The target was Ribonuclease VapC.

Target sequence: MYMLDTNICIYIIKNKPASVRAKFEQMQIGDVAMSMITFGELEYGALRSQNAIRQLQIIDDLSRYIPVLAMQQEVAKTYAEIRADLTSKGTPIGNNDLWIAAHARTIGATLVSNNTKEFVRVDGLKLENWV

Starting antibody Fv, numbered sequentially along each chain: VH: QVQLVQSGAEVKKPGSSVKVSCKASGYTVSSAETHWVRQAPGQGLEWIGYIFPYYDITEYNQKFKDKATITADESTNTAYMELSSLRSEDTAVYYCARKVLIIFYWGQGTLVTVSS VL: DIQMTQSPSTLSASVGDRVTITCSASSSVYYLHWYQQKPGKAPKLLIYTVDYLQSGVPARFSGSGSGTEFTLTISSLQPDDFATYYCHQYNDSSATFGQGTKVEVK

Predicted starting complex, target first:
């Protein structure tokens, strides 16, 4: 299973770069998912856009193909572990990215992101870039 | 590498039925919407309906609700559209199209000719 | 169902012309696509969701509009652009096409 981060989801919507959507279009429902955190970020971006109603509808359609996963309590334990580790190393990552990384690692999913510079800091995280 | 290949042209008599197939390659038919659209000679495009097997959804343009039956067979990865009680005005090219998100990918079309 | 009305039905133009085709909806539309169709061929997607250019489509094509009024523009018509153009809307339970605009040689 792949967990797609917020930017990968945006690349799929915009078909830029085309390589990301092309890979997504070959997948079955259930092969990919997004964190609830990613869904929140997409919704926030839509509410700030020039045409919020259109963008919210696009995100609803996207969720039919990329299911939004709720977080179990175990994700919070993983979040704390990763945050403590990165803090002790002086290499923090953004808070939402930290939750997304914790979610992917907890469920054993491969995180798909173009922000590999930050996510490689997370020990035990399977990571791919479709760009 | 996503492809939709439709069955060949058909010539039918009024009152009969026809079943057009749309075989999917490069994706699973259950994981996408398959839409059906027709185009009569010299006319524009007319939406018939769609099926989304994963969610068990089938929807029809009201005009075609008593004319068309849309189904899918996951074992052969093929969508179907059956037209009943054919009339000469049903002569058209029939297209299947895959929709994932907002993008449609079209089959090559199937000419159905209804003549006495 | 939402009715889609295109204008003009036929447009005569020369290579190099700026071409504008409009599409009016009977109610608000969010998924508005533009297709090009040549005789004997399936429709080809040009513009999706009002103004997003499909991969491989030349930059001379653009879309604009909102609500009920939408426009396809070809900034400088090329010989390959003589075709019929359709607007297409999709919502939760239906899809409809405009009647088409044929762009032909002047």
């Amino acid at each position: 299973m792949y967990m797609l981060d917020t930017n990968i989801c945006i690349y799929i919507i915009k078909n830029k770069p085309a390589s990301v959507r092309a890979k997504f279009e070959q997948m079955q429902i259930g092969d990919v998912a997004m964190s609830m955190i990613t869904f929140g970020e997409l919704e926030y971006g839509a509410l700030r856009s020039q045409n919020a109603i259109r963008q919210l509808q696009i995100i609803d359609d996207l969720s039919r193909y990329i299911p939004v996963l709720a977080m179990q309590q175990e994700v919070a334990k993983t979040y704390a572990e990763i945050r403590a580790d990165l803090t002790s190393k002086g290499t923090p990552i953004g808070n939402n990215d930290l939750w997304i990384a914790a979610h992917a690692r907890t469920i054993g999913a491969t995180l798909v992101s173009n922000n590999t510079k930050e996510f490689v800091r997370v020990d035990g995280l399977k990571l791919e870039n479709w760009v | 590498q996503v492809q939709l290949v439709q069955s060949g042209a058909e010539v039918k008599k009024p009152g009969s039925s026809v079943k057009v197939s749309c075989k999917a390659s490069g994706y699973t038919v259950s994981s996408a919407e398959t839409h059906w659209v027709r185009q009569a000679p010299g006319q524009g495009l007319e939406w018939i309906g769609y099926i989304f097997p994963y969610y068990d959804i089938t929807e029809y343009n009201q005009k075609f609700k008593d004319k068309a039956t849309i189904t899918a067979d996951e074992s052969t990865n093929t969508a179907y559209m059956e037209l009943s009680s054919l009339r000469s005005e049903d002569t058209a090219v029939y297209y299947c199209a895959r929709k994932v998100l907002i993008i449609f990918y079209w089959g090559q079309g199937t000419l159905v000719t209804v003549s006495s | 169902d939402i009715q889609m009305t295109q204008s003009p039905s036929t447009l005569s133009a020369s290579v190099g012309d700026r071409v504008t085709i409009t599409c009016s909806a009977s109610s608000s539309v969010y998924y508005l696509h533009w297709y090009q169709q040549k005789p004997g061929k399936a429709p080809k997607l040009l513009i999706y969701t009002v103004d997003y250019l499909q991969s491989g489509v030349p930059a001379r094509f653009s879309g604009s509009g909102s609500g009920t009024e939408f426009t396809l523009t070809i900034s400088s018509l090329q010989p390959d652009d003589f075709a019929t153009y359709y607007c297409h809307q999709y919502n939760d339970s239906s899809a409809t096409f405009g009647q088409g605009t044929k762009v032909e040689v002047k």

Every structure and binding outcome here came from computation, and none was measured.

## Step 1: heavy G26S and V100I

The first step paired heavy G26S in CDR-H1 with heavy V100I in CDR-H3. Gly26 had made no lasting contact, while Val100 lay against target Phe24 and Tyr65. Following these edits, the complex was predicted to be more stable, and the variant became the baseline.

Heavy Ile100 kept both aromatic contacts, reached target Glu25 and formed a backbone hydrogen bond to Arg21, as did neighbouring heavy Leu101. Heavy Ser26 only grazed target Gln26. Fuller packing by isoleucine was a plausible reason, though the edits were not separated.

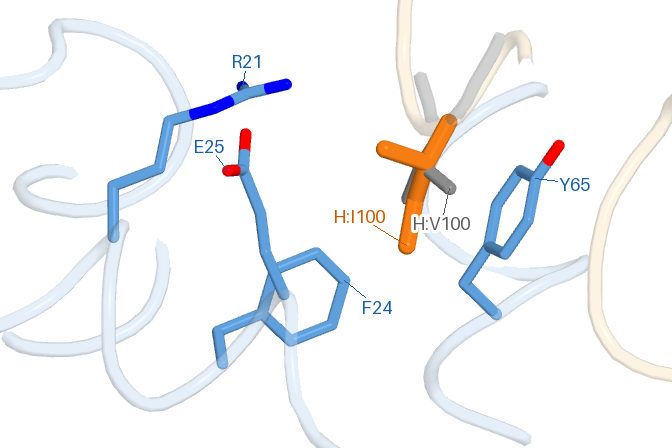
Heavy V100I, with the old side chain gray, the new one orange, and target Arg21, Phe24, Glu25 and Tyr65 blue. These views use one predicted model apiece and draw its polar contacts as dashes; the text goes by what most predictions agree on, which may be fewer bonds.

## Step 2: heavy S31T and I100H

Heavy S31T came with heavy I100H. Ser31 had touched target Gln28 and Ile29, hydrogen bonding to the latter's backbone, while Ile100 engaged target Arg21, Phe24, Glu25 and Tyr65. Together, the edits sharply decreased predicted affinity and were dropped.

Heavy Thr31 retained only packing with target Ile29, and heavy His100 only with target Glu25. A polar imidazole may have suited the aromatic patch poorly, but either edit could have contributed.

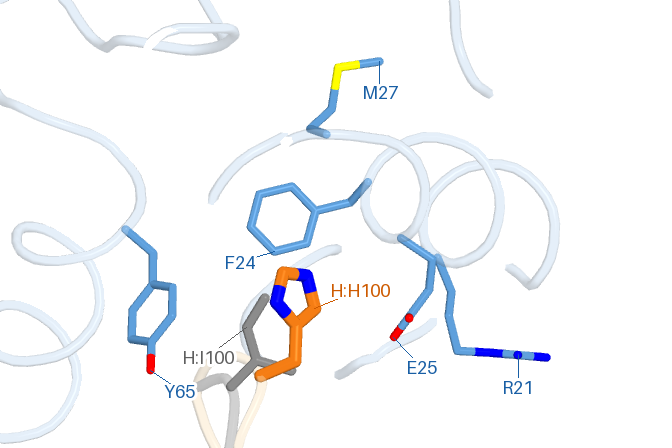
Heavy I100H beside target Arg21, Phe24, Glu25 and Tyr65.

## Step 3: heavy Y55L

Heavy Y55L replaced a CDR-H2 tyrosine that rested on target Arg64 and hydrogen bonded to its backbone. The takeaway was that predicted binding deteriorated greatly, so the baseline stood.

Leucine scarcely reached Arg64, and heavy Leu101 lost its hydrogen bond to target Arg21. A flat ring probably covered the arginine better than a branched chain could, although this edit removed ring and hydroxyl at once.

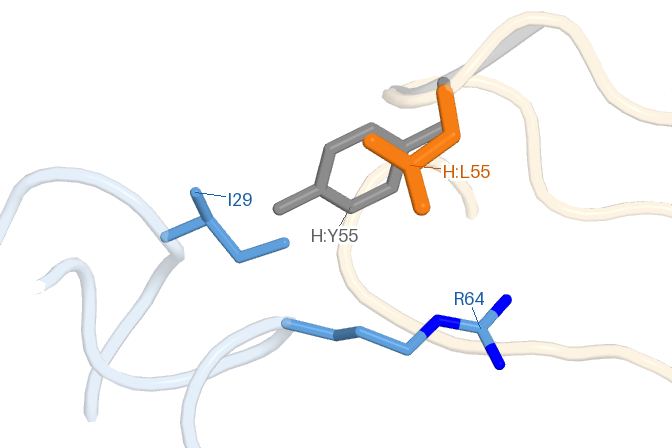
Heavy Y55L with target Ile29 and Arg64.

## Step 4: heavy Y54T

Heavy Y54T shortened the adjacent residue, which had leaned on target Ile29. The edit appeared to impair modelled binding and was not kept.

Threonine still touched Ile29, but heavy Arg98 lost its hydrogen bond to target Glu25, and heavy Ile100 let go of target Arg21 and Phe24. The larger tyrosine may have helped seat the heavy chain as a whole.

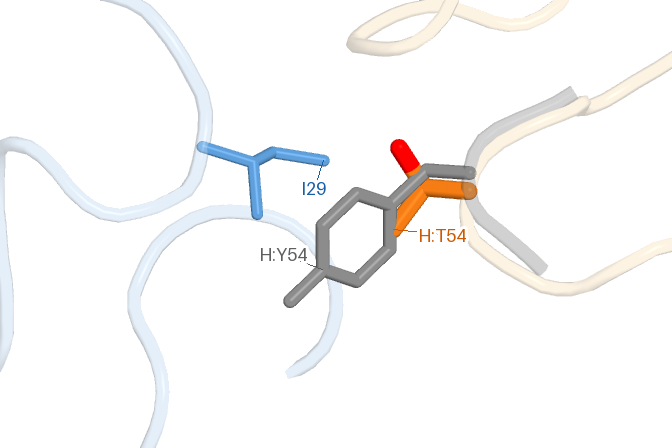
Heavy Y54T next to target Ile29.

## Step 5: heavy T28N

Heavy T28N changed a CDR-H1 threonine that both touched and hydrogen bonded to target Gln28. When the binder carried it, expected affinity held about steady, and the baseline kept threonine.

Asparagine stayed against Gln28 without the hydrogen bond, suggesting that the bond was worth little. Surface polar groups can often bond to water just as well.

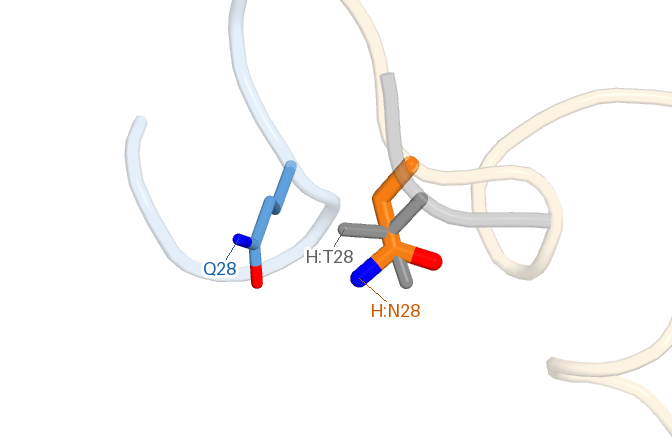
Heavy T28N next to target Gln28.

## Step 6: heavy I102L

The binder was altered by heavy I102L, at a CDR-H3 position that had only brushed target Asp61. Its predicted grip was thereby tightened greatly, and this variant became the baseline.

Heavy Leu102 settled against target Ile58 and Asp61, and its backbone hydrogen bonded to Asp61. Heavy Leu101 also gained contact with target Tyr65, and heavy Ile103 with target Asn15. Leucine is the same size as isoleucine but branches farther from the backbone, which probably let the loop fit this helix more closely.

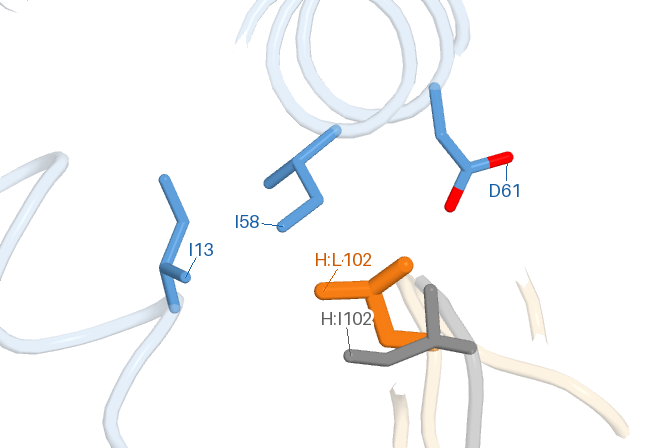
Heavy I102L among target Ile13, Ile58 and Asp61.

## Step 7: heavy S31T

Heavy S31T, now alone, added a methyl group to the serine that touched target Gln28 and Ile29 and bonded to the Ile29 backbone. Following the edit, the modelled complex was less stable, so serine stayed.

Threonine touched both residues but lacked the hydrogen bond, and heavy Leu102 lost its bond to target Asp61. The methyl may have kept the hydroxyl from facing the target backbone.

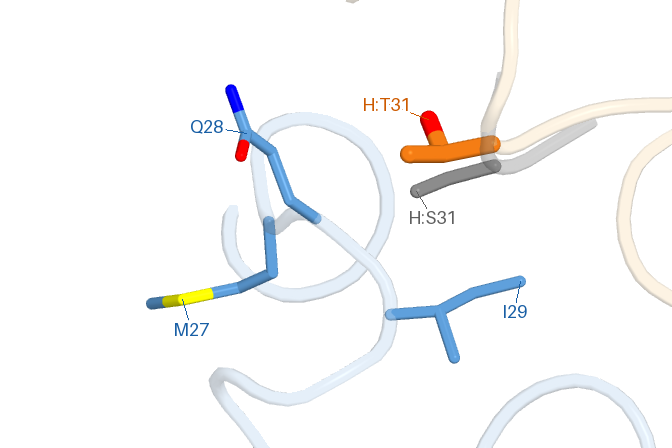
Heavy S31T beside target Met27, Gln28 and Ile29.

## Step 8: heavy I100R

Heavy I100R put a charge where isoleucine had contacted target Glu25 and Tyr65 and made a backbone bond to Arg21. The change decreased the binder's computed affinity and was set aside.

Arginine kept that bond, lay against target Phe24 and Tyr65, and added a hydrogen bond to the Met27 backbone. However, heavy Leu101 came away from target Tyr65, and heavy Leu102 from target Asp61. Accommodating the long side chain seemed to disturb the rest of the loop.

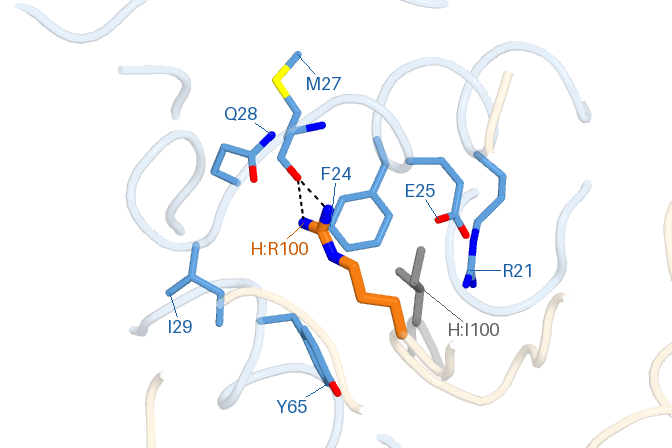
Heavy I100R among target Arg21, Phe24, Glu25, Met27 and Tyr65.

## Step 9: heavy S31T and F52V

Heavy S31T was combined with heavy F52V. Ser31 had engaged target Gln28 and Ile29, while Phe52 in CDR-H2 spanned target Ile29, Arg64 and Tyr65. The takeaway for the pair was a steep deterioration in predicted binding, and neither was kept.

Heavy Val52 made no sustained contact, heavy Thr31 touched only target Ile29, and heavy Tyr55 lost its bond to target Arg64. The loss exceeded that from S31T alone, suggesting that valine was too short to replace the bridging ring.

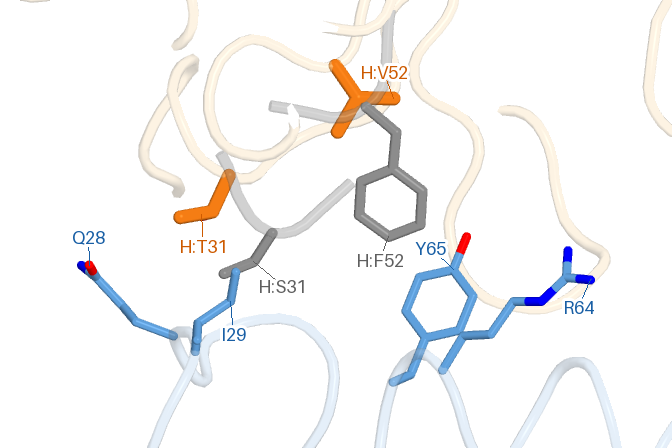
Heavy S31T and F52V with target Gln28, Ile29, Arg64 and Tyr65.

## Step 10: heavy E33Y and L102F

Heavy E33Y and L102F introduced two rings. Glu33 had formed a salt bridge with target Arg64 while sitting near the like charge of Asp61, and heavy Leu102 had engaged target Ile58 and Asp61. The pair appeared to impair predicted binding, leaving the baseline unchanged.

Heavy Tyr33 met target Tyr65, and heavy Phe102 added target Ile13 to its packing but lost the backbone bond to Asp61. The Arg64 salt bridge disappeared, as did one between heavy Lys99 and target Asp61. Lost charge pairing may have outweighed the new packing, but neither edit was tested alone.

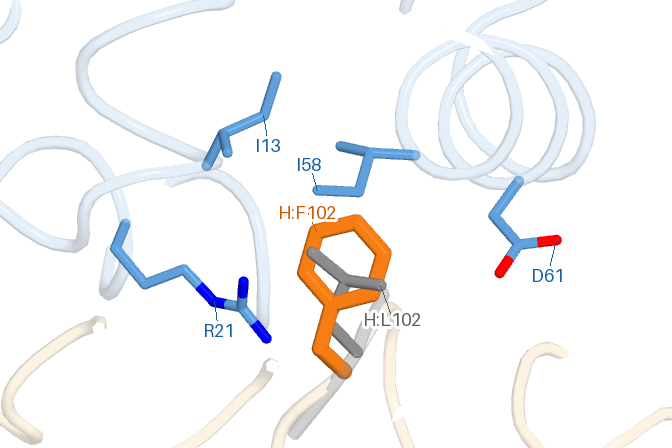
Heavy L102F among target Ile13, Arg21, Ile58 and Asp61.

## Step 11: heavy I100V and L102I

Heavy I100V and L102I restored two starting residues. Ile100 had contacted target Arg21, Glu25 and Tyr65, and Leu102 target Ile58 and Asp61. With the binder carrying both edits, its expected affinity fell sharply, and they were discarded.

Both side chains only skimmed the target, and heavy Leu101 lost its bond to target Arg21. This agreed with steps 1 and 6, implying that reach and branching mattered beyond hydrophobicity alone.

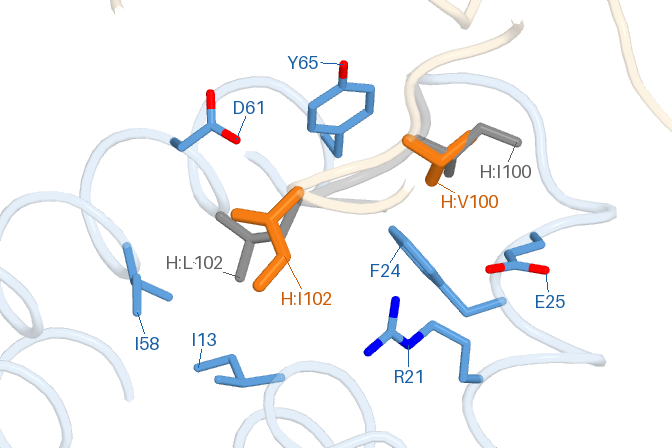
Heavy I100V and L102I with target Arg21, Phe24, Glu25, Ile58, Asp61 and Tyr65.

## Step 12: heavy Y55F

The binder was altered by heavy Y55F, removing the hydroxyl from the tyrosine that covered target Arg64 and bonded to its backbone. Its modelled grip stayed much as it was, and the baseline retained tyrosine.

Phenylalanine still rested on Arg64 without the hydrogen bond. Set beside the leucine in step 3, this pointed to the ring as the useful feature.

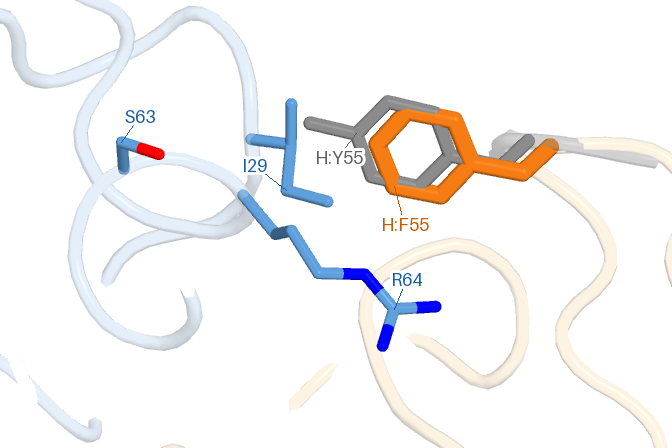
Heavy Y55F beside target Ile29, Ser63 and Arg64.

## Step 13: light Y48S

Light Y48S shortened a framework residue that hydrogen bonded to the backbone of target Ile13 and Lys14. Following the edit, the complex was computed to be less stable, so tyrosine stayed.

Serine held no contact, presumably because its hydroxyl could not reach that far. Heavy Leu101 and Leu102 also lost contacts with target Tyr65 and Asp61, respectively, so the tyrosine may have supported CDR-H3 too.

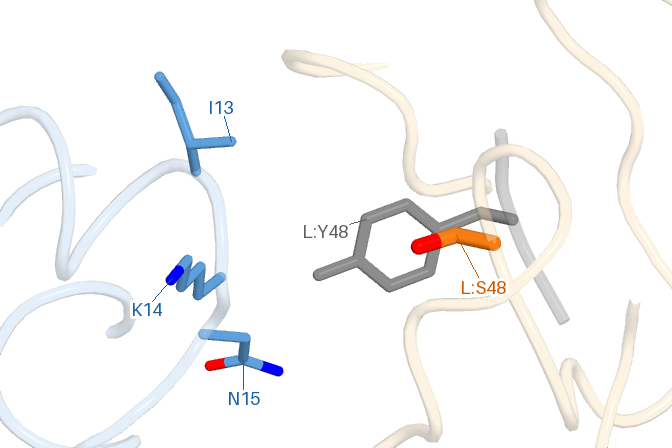
Light Y48S with target Ile13, Lys14 and Asn15.

## Step 14: light S55A

Light S55A removed a hydroxyl from a CDR-L2 residue that only grazed target Asn15. The change did not appreciably alter predicted affinity and was not carried forward.

Alanine remained just as marginal. Heavy Ile103 lost its contact with target Asn15, apparently at little cost.

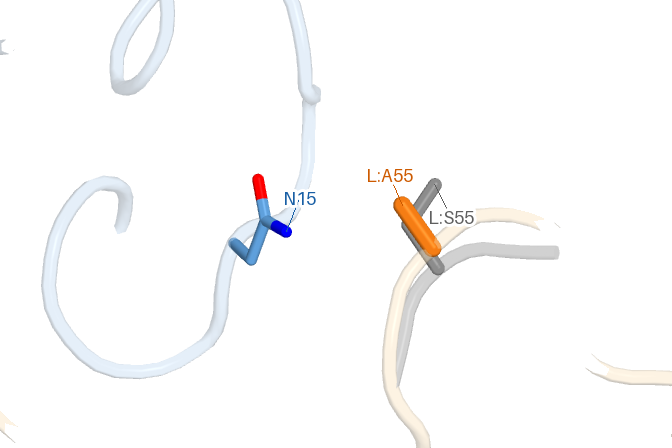
Light S55A near target Asn15.

## Step 15: heavy L101V

Heavy L101V trimmed a CDR-H3 leucine that touched target Phe24, Asp61, Leu62 and Tyr65 and bonded through its backbone to Arg21. The takeaway was that predicted binding improved, making this the baseline.

Valine kept everything except the Asp61 contact. It may have fitted the hydrophobic patch without crowding that carboxylate, but no new contact appeared to explain the gain.

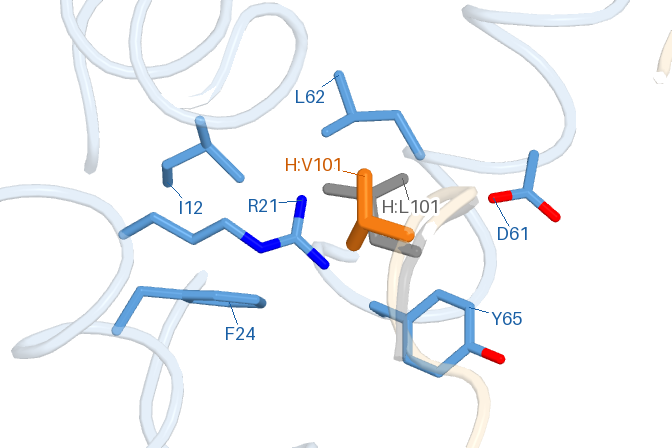
Heavy L101V among target Arg21, Phe24, Asp61, Leu62 and Tyr65.

## Step 16: light Y48R and Y52S

Light Y48R came with light Y52S. Tyr48 had touched target Ile13 and bonded to the backbone of Ile13, Lys14 and Asn15, while light Tyr52 covered target Ile13, Lys14 and Ile58. The edits appeared to impair modelled binding and were dropped.

Light Arg48 kept the bonds to target Ile13 and Lys14 only, light Ser52 lost touch altogether, and light Tyr30 and Tyr31 shed contacts. Losing aromatic cover around target Ile13 was a likely cause, though each edit's share was unknown.

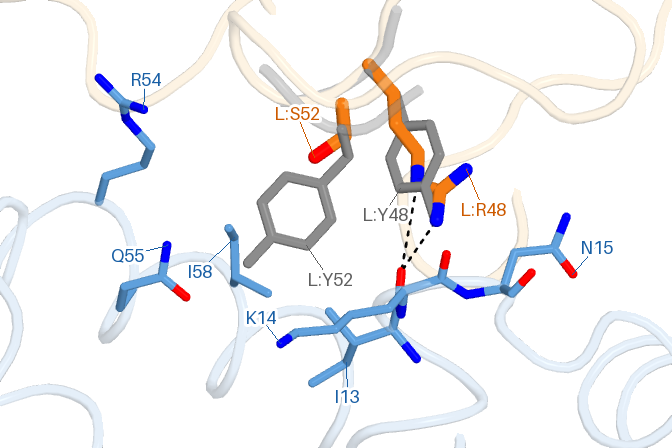
Light Y48R and Y52S with target Ile13, Lys14, Asn15 and Ile58.

## Step 17: heavy I100F

Heavy I100F placed a ring where isoleucine lay against target Phe24 and Tyr65 and made its backbone bond to Arg21. When the binder carried it, predicted affinity fell, and isoleucine was retained.

Phenylalanine preserved those contacts and added target Glu25, so the contacts did not explain the decline. A rigid, bulkier side chain may have fitted less comfortably.

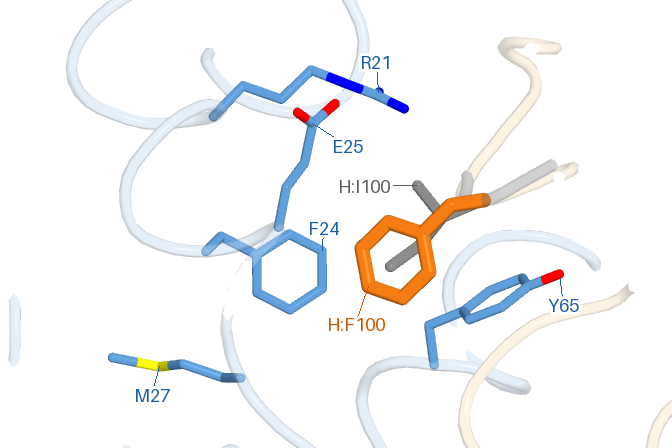
Heavy I100F beside target Arg21, Phe24, Glu25 and Tyr65.

## The resulting design

The best design was the baseline from step 15, carrying heavy G26S, V100I, L101V and I102L. It was predicted to bind far better than the start, with a confidently modelled interface.

Final sequence: VH: QVQLVQSGAEVKKPGSSVKVSCKASSYTVSSAETHWVRQAPGQGLEWIGYIFPYYDITEYNQKFKDKATITADESTNTAYMELSSLRSEDTAVYYCARKIVLIFYWGQGTLVTVSS VL: DIQMTQSPSTLSASVGDRVTITCSASSSVYYLHWYQQKPGKAPKLLIYTVDYLQSGVPARFSGSGSGTEFTLTISSLQPDDFATYYCHQYNDSSATFGQGTKVEVK

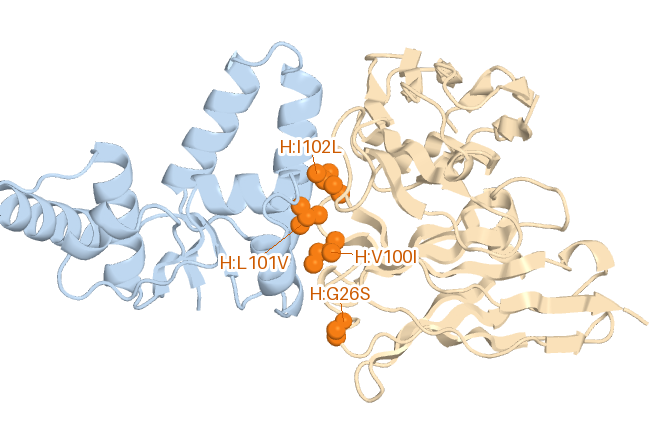
The whole final complex, with the target pale blue, the binder pale orange, and side chains that differ from the start as orange spheres.

## What the predictions favored

The predictions favored precisely shaped aliphatic residues in CDR-H3: heavy Ile100 and Val101 against target Phe24 and Tyr65, with backbone bonds to Arg21, and heavy Leu102 against target Ile58 and Asp61. Around them, they favored rings at heavy 52, 54 and 55 over target Ile29, Arg64 and Tyr65, and a small serine at heavy 31 bonding to the target backbone. Light Tyr48 supplied the reach to target Ile13 and Lys14. Support for light Tyr52 and heavy Glu33 came only from paired edits.

Conservative edits at heavy 28 and light 55 made little predicted difference, as did removing the hydroxyl of heavy Tyr55. The predictions argued against arginine or a ring at heavy 100, isoleucine at heavy 102, threonine at heavy 31, and swapping the contacting rings for smaller, non-aromatic side chains.